Client: The target is a bacterial carboxymuconolactone decarboxylase-like domain-containing protein: MDQKLHDQGLANRKEVLGAEYVERSLSQADDFNQELQEVLNEYCWGKIWSGNGLDRKQRSILNLGMLAALGRSHEFKLHFRGALNNGVSIEELKDVLLQITGYCGFPAGVESFRLAREVLNEVNGE

The starting binder is an antibody Fv: VH: QITLKESGPTLVKPTQTLTLTCTVSGFFVRSEAINWIRQPPGKALEWLGVIKVDGEKEYNAAFMSRLTITKDNSKNQVVLTMNNMDPVDTATYYCARLLGFKFRGSLGYWGQGTLVTVSS VL: DIQMTQSPSSLSASVGDRVTITCKASQDISDDLAWYQQKPGKAPKLLIYDATSRLTGVPDRFSGSGYGTDFTFTISSLQPEDIATYFCQQYKSRPWTFGQGTKLEIK

The predicted pose of the binder on its target:
Amino acid sequence: MDQKLHDQGLANRKEVLGAEYVERSLSQADDFNQELQEVLNEYCWGKIWSGNGLDRKQRSILNLGMLAALGRSHEFKLHFRGALNNGVSIEELKDVLLQITGYCGFPAGVESFRLAREVLNEVNGE
Amino acid sequence: QITLKESGPTLVKPTQTLTLTCTVSGFFVRSEAINWIRQPPGKALEWLGVIKVDGEKEYNAAFMSRLTITKDNSKNQVVLTMNNMDPVDTATYYCARLLGFKFRGSLGYWGQGTLVTVSS
Amino acid sequence: DIQMTQSPSSLSASVGDRVTITCKASQDISDDLAWYQQKPGKAPKLLIYDATSRLTGVPDRFSGSGYGTDFTFTISSLQPEDIATYFCQQYKSRPWTFGQGTKLEIK
Repeated sequence: MDQKLHDQGLANRKEVLGAEYVERSLSQADDFNQELQEVLNEYCWGKIWSGNGLDRKQRSILNLGMLAALGRSHEFKLHFRGALNNGVSIEELKDVLLQITGYCGFPAGVESFRLAREVLNEVNGE
Repeated sequence: QITLKESGPTLVKPTQTLTLTCTVSGFFVRSEAINWIRQPPGKALEWLGVIKVDGEKEYNAAFMSRLTITKDNSKNQVVLTMNNMDPVDTATYYCARLLGFKFRGSLGYWGQGTLVTVSS
Repeated sequence: DIQMTQSPSSLSASVGDRVTITCKASQDISDDLAWYQQKPGKAPKLLIYDATSRLTGVPDRFSGSGYGTDFTFTISSLQPEDIATYFCQQYKSRPWTFGQGTKLEIK
């Protein structure tokens, strides 16, 4: 394991998804999934998210499209929150959801709007 | 380092308008709802209201006729305005946000508070 | 509005004692309840959320229990640094409301 890249990835992960959420997730890790968490921090969050070709705002928007297409609702909600943290505006997020609707179909689009509403309610303490 | 800090006058005369500013660091008000809470000396905390991520507001009905909350995303600031102050409004005023994603209602981050005294 | 009634209003105990504080909601709030510690001149500090869940970094001696309308906060072995006011908050519905607090002192 590249410890420097792992530590950089953990920092990126906390900045995108929220430090408190990530710390809670990692504190609940056990021997079964600890290696997965290390690989996620080093490779996904370290190597991939530190790339220079896209900024964090662009990466968050791309992730929302991919996760909606794959039907990964839990990860979609996490990265919708991450998009807010990375400075994607509500107006921009509505356009992202409409883009998903056009390219993934209305059922996926309607679901993405529902999931987005759930995240906004959670952020607002509702 | 997530911080919130309340600033504004510490002494207000009855009938005047109170304006308090919450300046945040380590996060953006465009991505987090900001709540205002006050604590009269020796009494329970009172939730005043919230400005949501999308700019919508919800106010405690007991204060809504006198209360306005606004924000400026570019300055990373939230402003509380309360009209027609009375000595009973003497309290420490706090701005606060949730601890994080999926921590409903649980206020994990608070400013240090500012005591506002309303007297002649 | 949901009223939170907290008891006792003050409490004096010795180091090592078990301390119990209660909150009662005027209507069912499920587990939408938090416990805070507030030291003089300081902002509240969140200890317990969802009635029973301890925040990371909060010592094991602090615990919460209850569901519905009756809630209990317990310090299993009181330490000198636990001198503070403790209070509950419901977040089942807005306006969010708080208990009046229990001032904890050491004999």

How does it sit?

Consultant: All structures and binding changes here are predictions, not measurements. Numbering is sequential along each chain; HC and LC mark the binder's heavy and light chains, and unmarked residues are the target's.

HC Phe101 rests against Tyr21, Leu78 and Arg81, while HC Val53 meets Ile90 and Val123. HC Glu32 forms a salt bridge with Arg81, and HC Lys52 and LC Arg94 pair with Glu126.

Client: Is the mutant with lysine in place of HC Asp54 and tyrosine in place of HC Leu99 an improvement?

Consultant: No, a large predicted step backward. HC Asp54 grazes Ile90 and HC Leu99 lies against Glu20, but the mutant has no reliable pose. Either the charge reversal or the added bulk could be responsible.

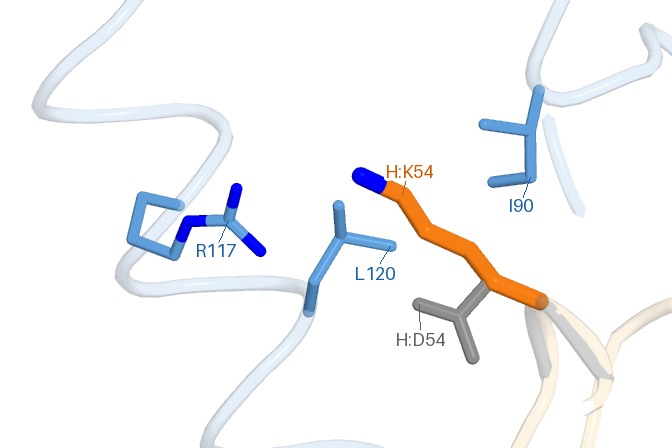
Lysine (orange) in place of HC Asp54 (gray), overlaid on the earlier pose, with target Ile90, Arg117 and Leu120 (blue). Each close-up shows one of several predicted models, with close polar atoms joined by dashes; the text follows the consensus of the predictions, so the two can differ.

Client: Does glutamate in place of LC Tyr49 make a weaker binder?

Consultant: Not weaker, just equivalent in the prediction. This framework position trades a hydrogen bond to Arg24 for a salt bridge, whose attraction may be offset by the cost of shedding water. The start remains the incumbent.

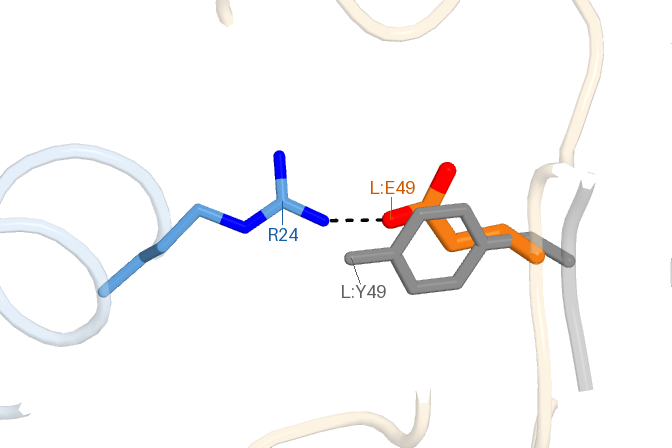
Glutamate in place of LC Tyr49, with target Arg24.

Client: Tell me if leucine in place of HC Ala33, with methionine in place of HC Val53, compromises binding.

Consultant: Yes, predicted binding is badly compromised. HC Ala33 skims Val123 and Asn124, and HC Val53 nestles against Ile90 and Val123. No dependable pose emerges afterward, perhaps because one or both larger side chains lack room.

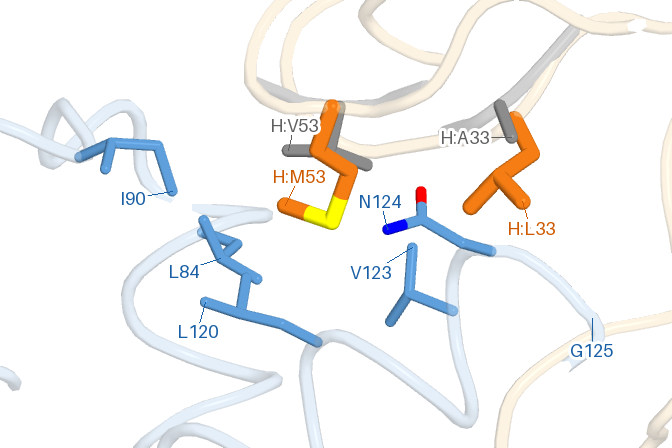
Leucine in place of HC Ala33 and methionine in place of HC Val53, overlaid on the earlier pose, with target Ile90, Val123 and Asn124.

Client: Is binding preserved, improved or reduced with phenylalanine in place of both HC Tyr109 and LC Tyr49?

Consultant: Preserved, by prediction, so the incumbent stays. Without their hydroxyls, HC Phe109 lets go of Glu20 and LC Phe49 simply leans on Arg24. HC Lys102 gains contact with Tyr21. Neither tyrosine's hydrogen bond seems essential.

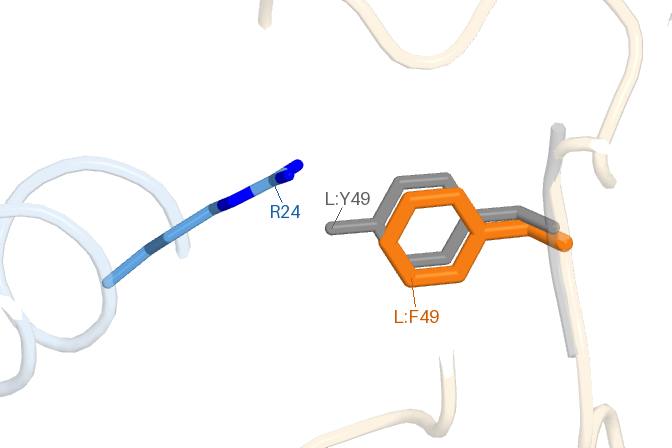
Phenylalanine in place of LC Tyr49, with target Arg24.

Client: Do asparagine in place of HC Arg30 and valine in place of HC Leu99 improve on the incumbent?

Consultant: No, they are predicted roughly equal to it and are not kept. HC Arg30 rests on Gly87, whereas the asparagine only brushes Leu84, Val88 and Ser89. HC Phe28 picks up Gly87, possibly compensating, and the smaller HC Val99 still reaches Glu20.

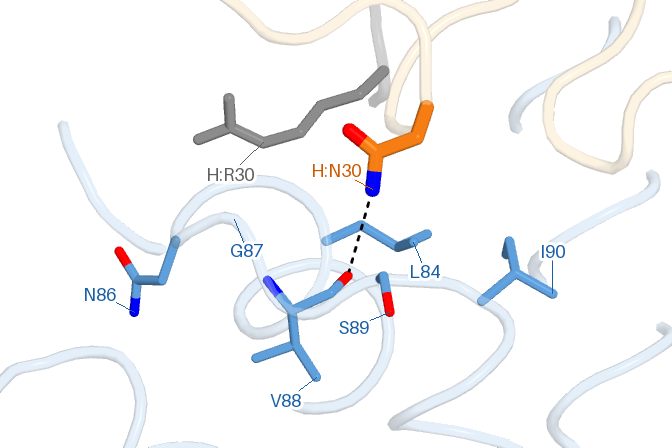
Asparagine in place of HC Arg30, with target Leu84, Gly87, Val88 and Ser89.

Client: Do asparagine in place of HC Ser31 and tyrosine in place of LC Trp96 weaken the binder?

Consultant: No; it is predicted to be much stronger, in fact, and becomes the incumbent. Like the serine, HC Asn31 touches Leu84, but it adds hydrogen bonds to the backbone of Leu84 and Val88. LC Tyr96 only grazes Gly125, where the tryptophan sits firmly. Elsewhere, HC Phe28 and HC Arg30 strengthen their contact with Gly87, and HC Phe101 reaches Glu122. An amide suits exposed backbone, though the credit cannot be divided between the replacements.

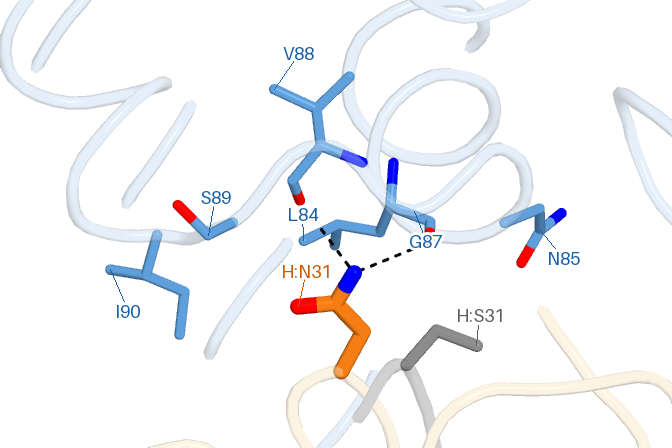
Asparagine in place of HC Ser31, with target Leu84, Gly87 and Val88.

Client: Tell me if serine in place of HC Val53 compromises binding.

Consultant: Yes, severely, the prediction says. This CDR-H2 valine fits against Ile90, Val123 and Asn124, and its backbone hydrogen-bonds to Asn124. The mutant cannot be placed with confidence, suggesting that a small polar side chain cannot serve this hydrophobic patch.

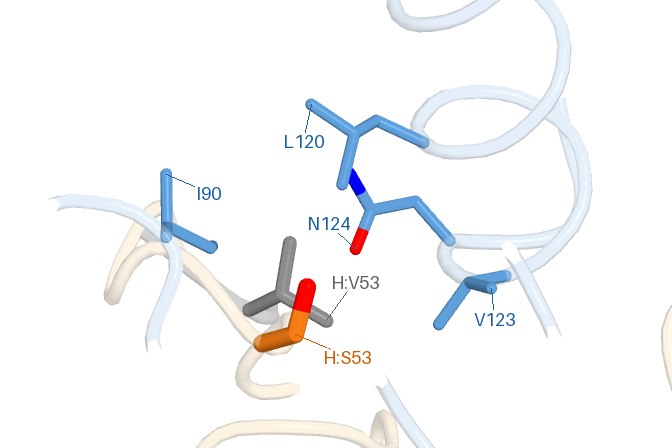
Serine in place of HC Val53, overlaid on the earlier pose, with target Ile90, Leu120, Val123 and Asn124.

Client: Is binding preserved, improved or reduced with proline in place of HC Phe28?

Consultant: Improved, as computed, making this the incumbent. Proline keeps the Gly87 contact and adds Asn85. Farther off, the HC Lys102 backbone bonds to Glu122, which HC Phe101 releases, and LC Tyr96 bonds to the Gly125 backbone. Proline's constrained ring may steady CDR-H1 in a suitable shape.

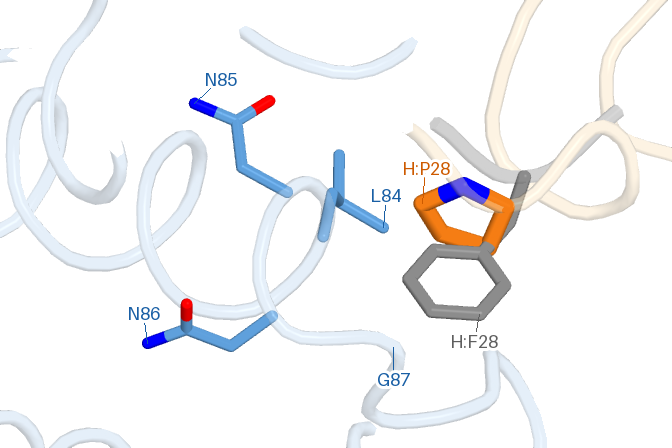
Proline in place of HC Phe28, with target Asn85 and Gly87.

Client: Is glycine in place of HC Asn31, with asparagine in place of LC Thr56, an improvement?

Consultant: No, a large step backward in the prediction. The glycine bonds to Arg81 through its backbone but loses the hydrogen bonds to Leu84 and Val88. LC Asn56 exchanges the threonine's bonds to Glu20 for one to Glu23. Either loss could matter.

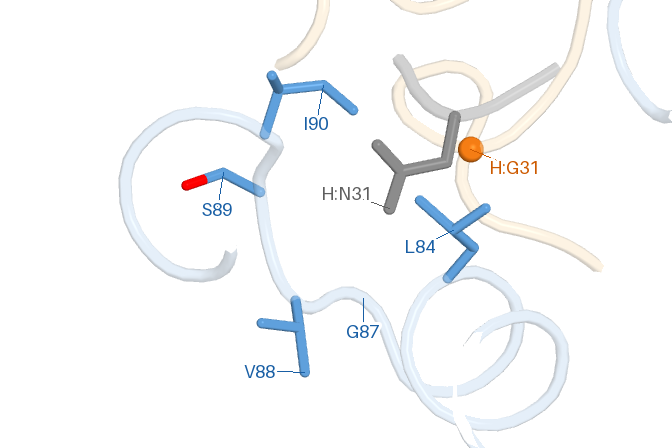
Glycine in place of HC Asn31, with target Leu84, Gly87 and Val88.

Client: Do asparagine in place of HC Leu98 and glycine in place of HC Lys102 make a weaker binder?

Consultant: Yes, it is predicted to be far weaker. The leucine's hydrophobic contact with Val123 fades to a light touch. HC Gly102 keeps the backbone bond to Glu122 and adds one to Arg24, yet HC Pro28 leaves Asn85 and Gly87. Lost packing or a looser CDR-H3 might explain it.

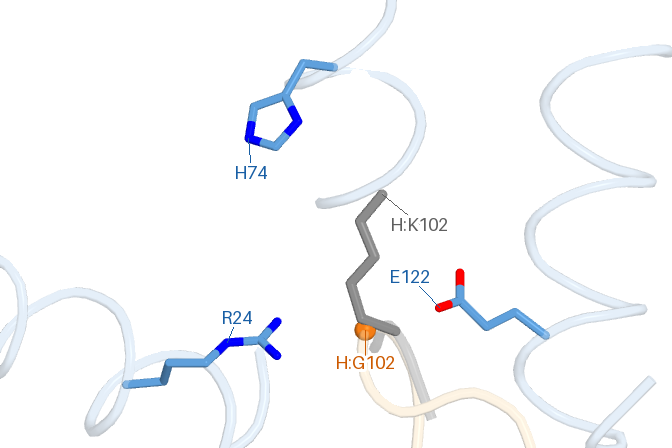
Glycine in place of HC Lys102, with target Arg24, His74 and Glu122.

Client: Tell me if tyrosine in place of HC Phe101 compromises binding.

Consultant: Yes, modelled binding is compromised. The ring keeps Tyr21, Leu78 and Arg81 but trades His74 and Lys77 for Glu122, while LC Thr56 loses its bonds to Glu20. Accommodating the hydroxyl may nudge the ring from its best seat.

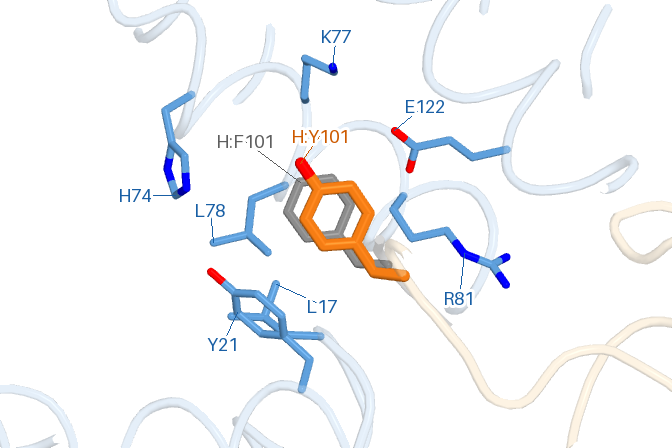
Tyrosine in place of HC Phe101, with target Tyr21, His74, Lys77, Leu78, Arg81 and Glu122.

Client: Is binding preserved, improved or reduced with histidine in place of HC Pro28?

Consultant: Sharply reduced, by prediction. Proline touches Asn85 and Gly87, whereas histidine finds no lasting partner. HC Asn31 also loses Val88, and HC Val53 loses Val123, consistent with proline organizing its surroundings.

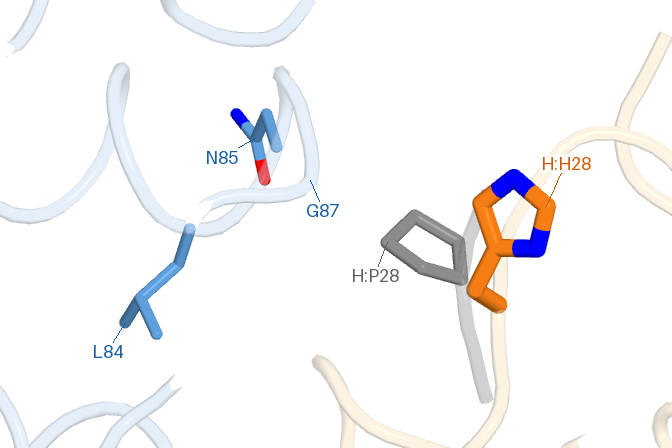
Histidine in place of HC Pro28, with target Leu84, Asn85 and Gly87.

Client: Do tyrosine in place of LC Arg54 and methionine in place of LC Tyr96 improve on the incumbent?

Consultant: No, they are a major predicted setback. The arginine's backbone bonds to Arg24, and LC Tyr96 bonds to the Gly125 backbone; neither replacement holds a contact. Methionine lacks the hydroxyl for that bond, but its share of the loss is unknown.

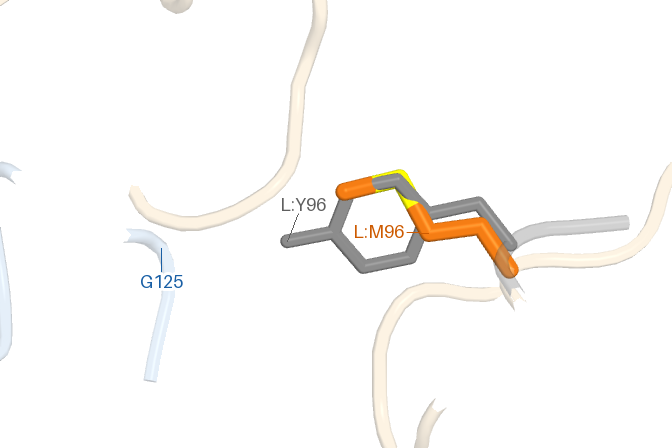
Methionine in place of LC Tyr96, with target Gly125.

Client: Does tyrosine in place of HC Lys102 make a weaker binder?

Consultant: Yes, much weaker, as modelled. The lysine sits near the like-charged Lys77 and bonds to Glu122 through its backbone. Tyrosine instead settles against Tyr21 and Leu78, and the pose shifts, detaching HC Pro28 and breaking the bond from HC Asn31 to Val88. The new packing seems to cost the wider fit.

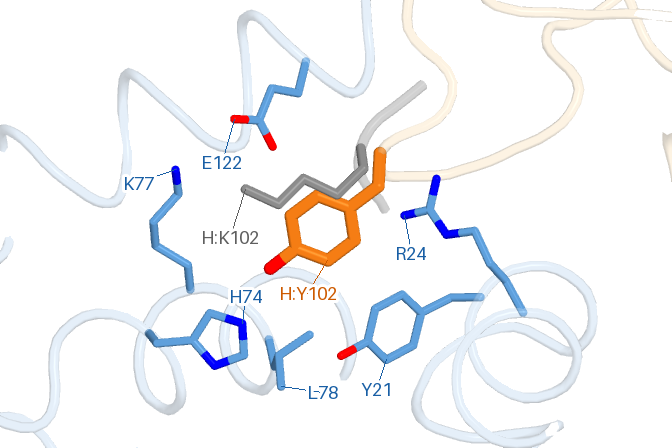
Tyrosine in place of HC Lys102, with target Tyr21, Lys77, Leu78 and Glu122.

Client: Tell me if isoleucine in place of HC Val53, with histidine in place of LC Leu55, compromises binding.

Consultant: Yes, predicted binding suffers. Isoleucine retains Ile90, Val123 and the backbone bond to Asn124, but histidine loses the leucine's contact with Glu20. The binder shifts and HC Pro28 disengages; either replacement could be the cause.

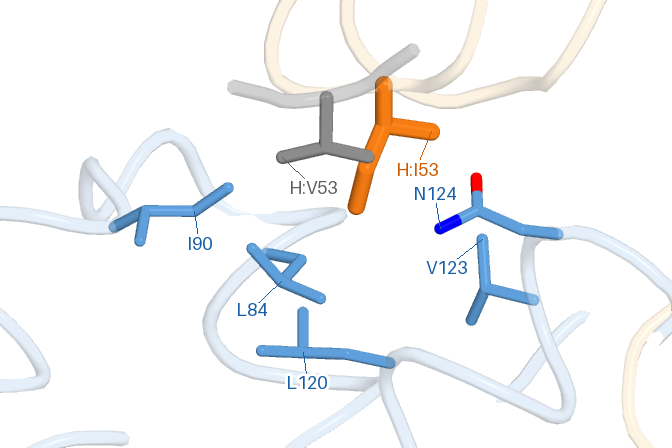
Isoleucine in place of HC Val53, with target Ile90, Val123 and Asn124.

Client: Is binding preserved, improved or reduced with methionine in place of HC Gly100 and serine in place of LC Arg94?

Consultant: Greatly reduced in the prediction, with no trustworthy pose. The glycine just reaches Arg81, so a side chain might crowd it. The arginine bonds to the Asn124 backbone and lies against Gly125, which serine may be too short to do.

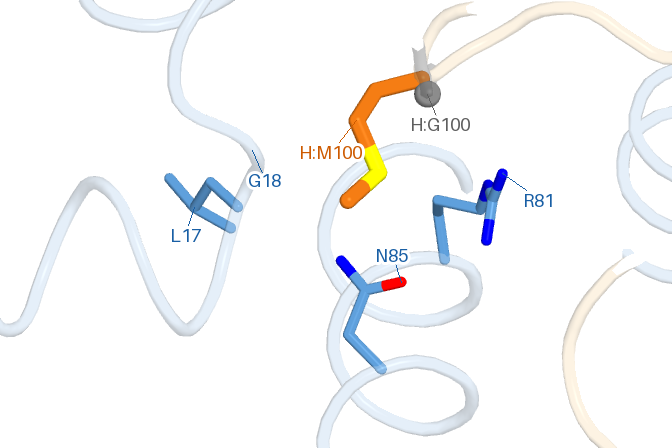
Methionine in place of HC Gly100, overlaid on the earlier pose, with target Leu17, Gly18, Arg81 and Asn85.

Client: Which design is best overall?

Consultant: The one carrying HC Pro28, HC Asn31 and LC Tyr96, predicted to bind far better than the start: VH: QITLKESGPTLVKPTQTLTLTCTVSGFPVRNEAINWIRQPPGKALEWLGVIKVDGEKEYNAAFMSRLTITKDNSKNQVVLTMNNMDPVDTATYYCARLLGFKFRGSLGYWGQGTLVTVSS VL: DIQMTQSPSSLSASVGDRVTITCKASQDISDDLAWYQQKPGKAPKLLIYDATSRLTGVPDRFSGSGYGTDFTFTISSLQPEDIATYFCQQYKSRPYTFGQGTKLEIK

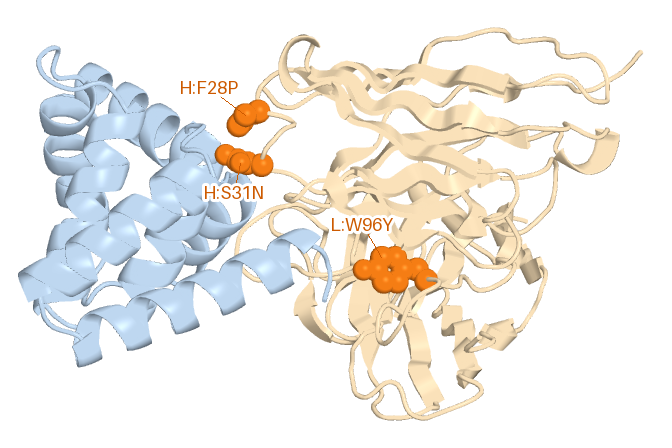
The final complex, with the target pale blue, the binder pale orange and side chains that differ from the start as orange spheres.

Client: What does this target want from a binder?

Consultant: Along Leu84 to Val88, the predictions favor a rigid proline at HC 28 and an amide at HC 31 that reaches the target's backbone. They favor a compact hydrophobic valine at HC 53 against Ile90 and Val123, phenylalanine over tyrosine at HC 101, and lysine retained at HC 102. Near the target's C-terminus, LC Arg94 and LC Tyr96 donate hydrogen bonds to backbone, though their support, like that for HC Asn31, comes from paired replacements.

LC 49 is tolerant, and a salt bridge there brings no predicted gain. The predictions disfavor serine at HC 53, aromatic rings at HC 28 or HC 102 and, less certainly, bulk at HC 33 or HC 100. They also argue against new local contacts that pull CDR-H1 away from Asn85 and Gly87.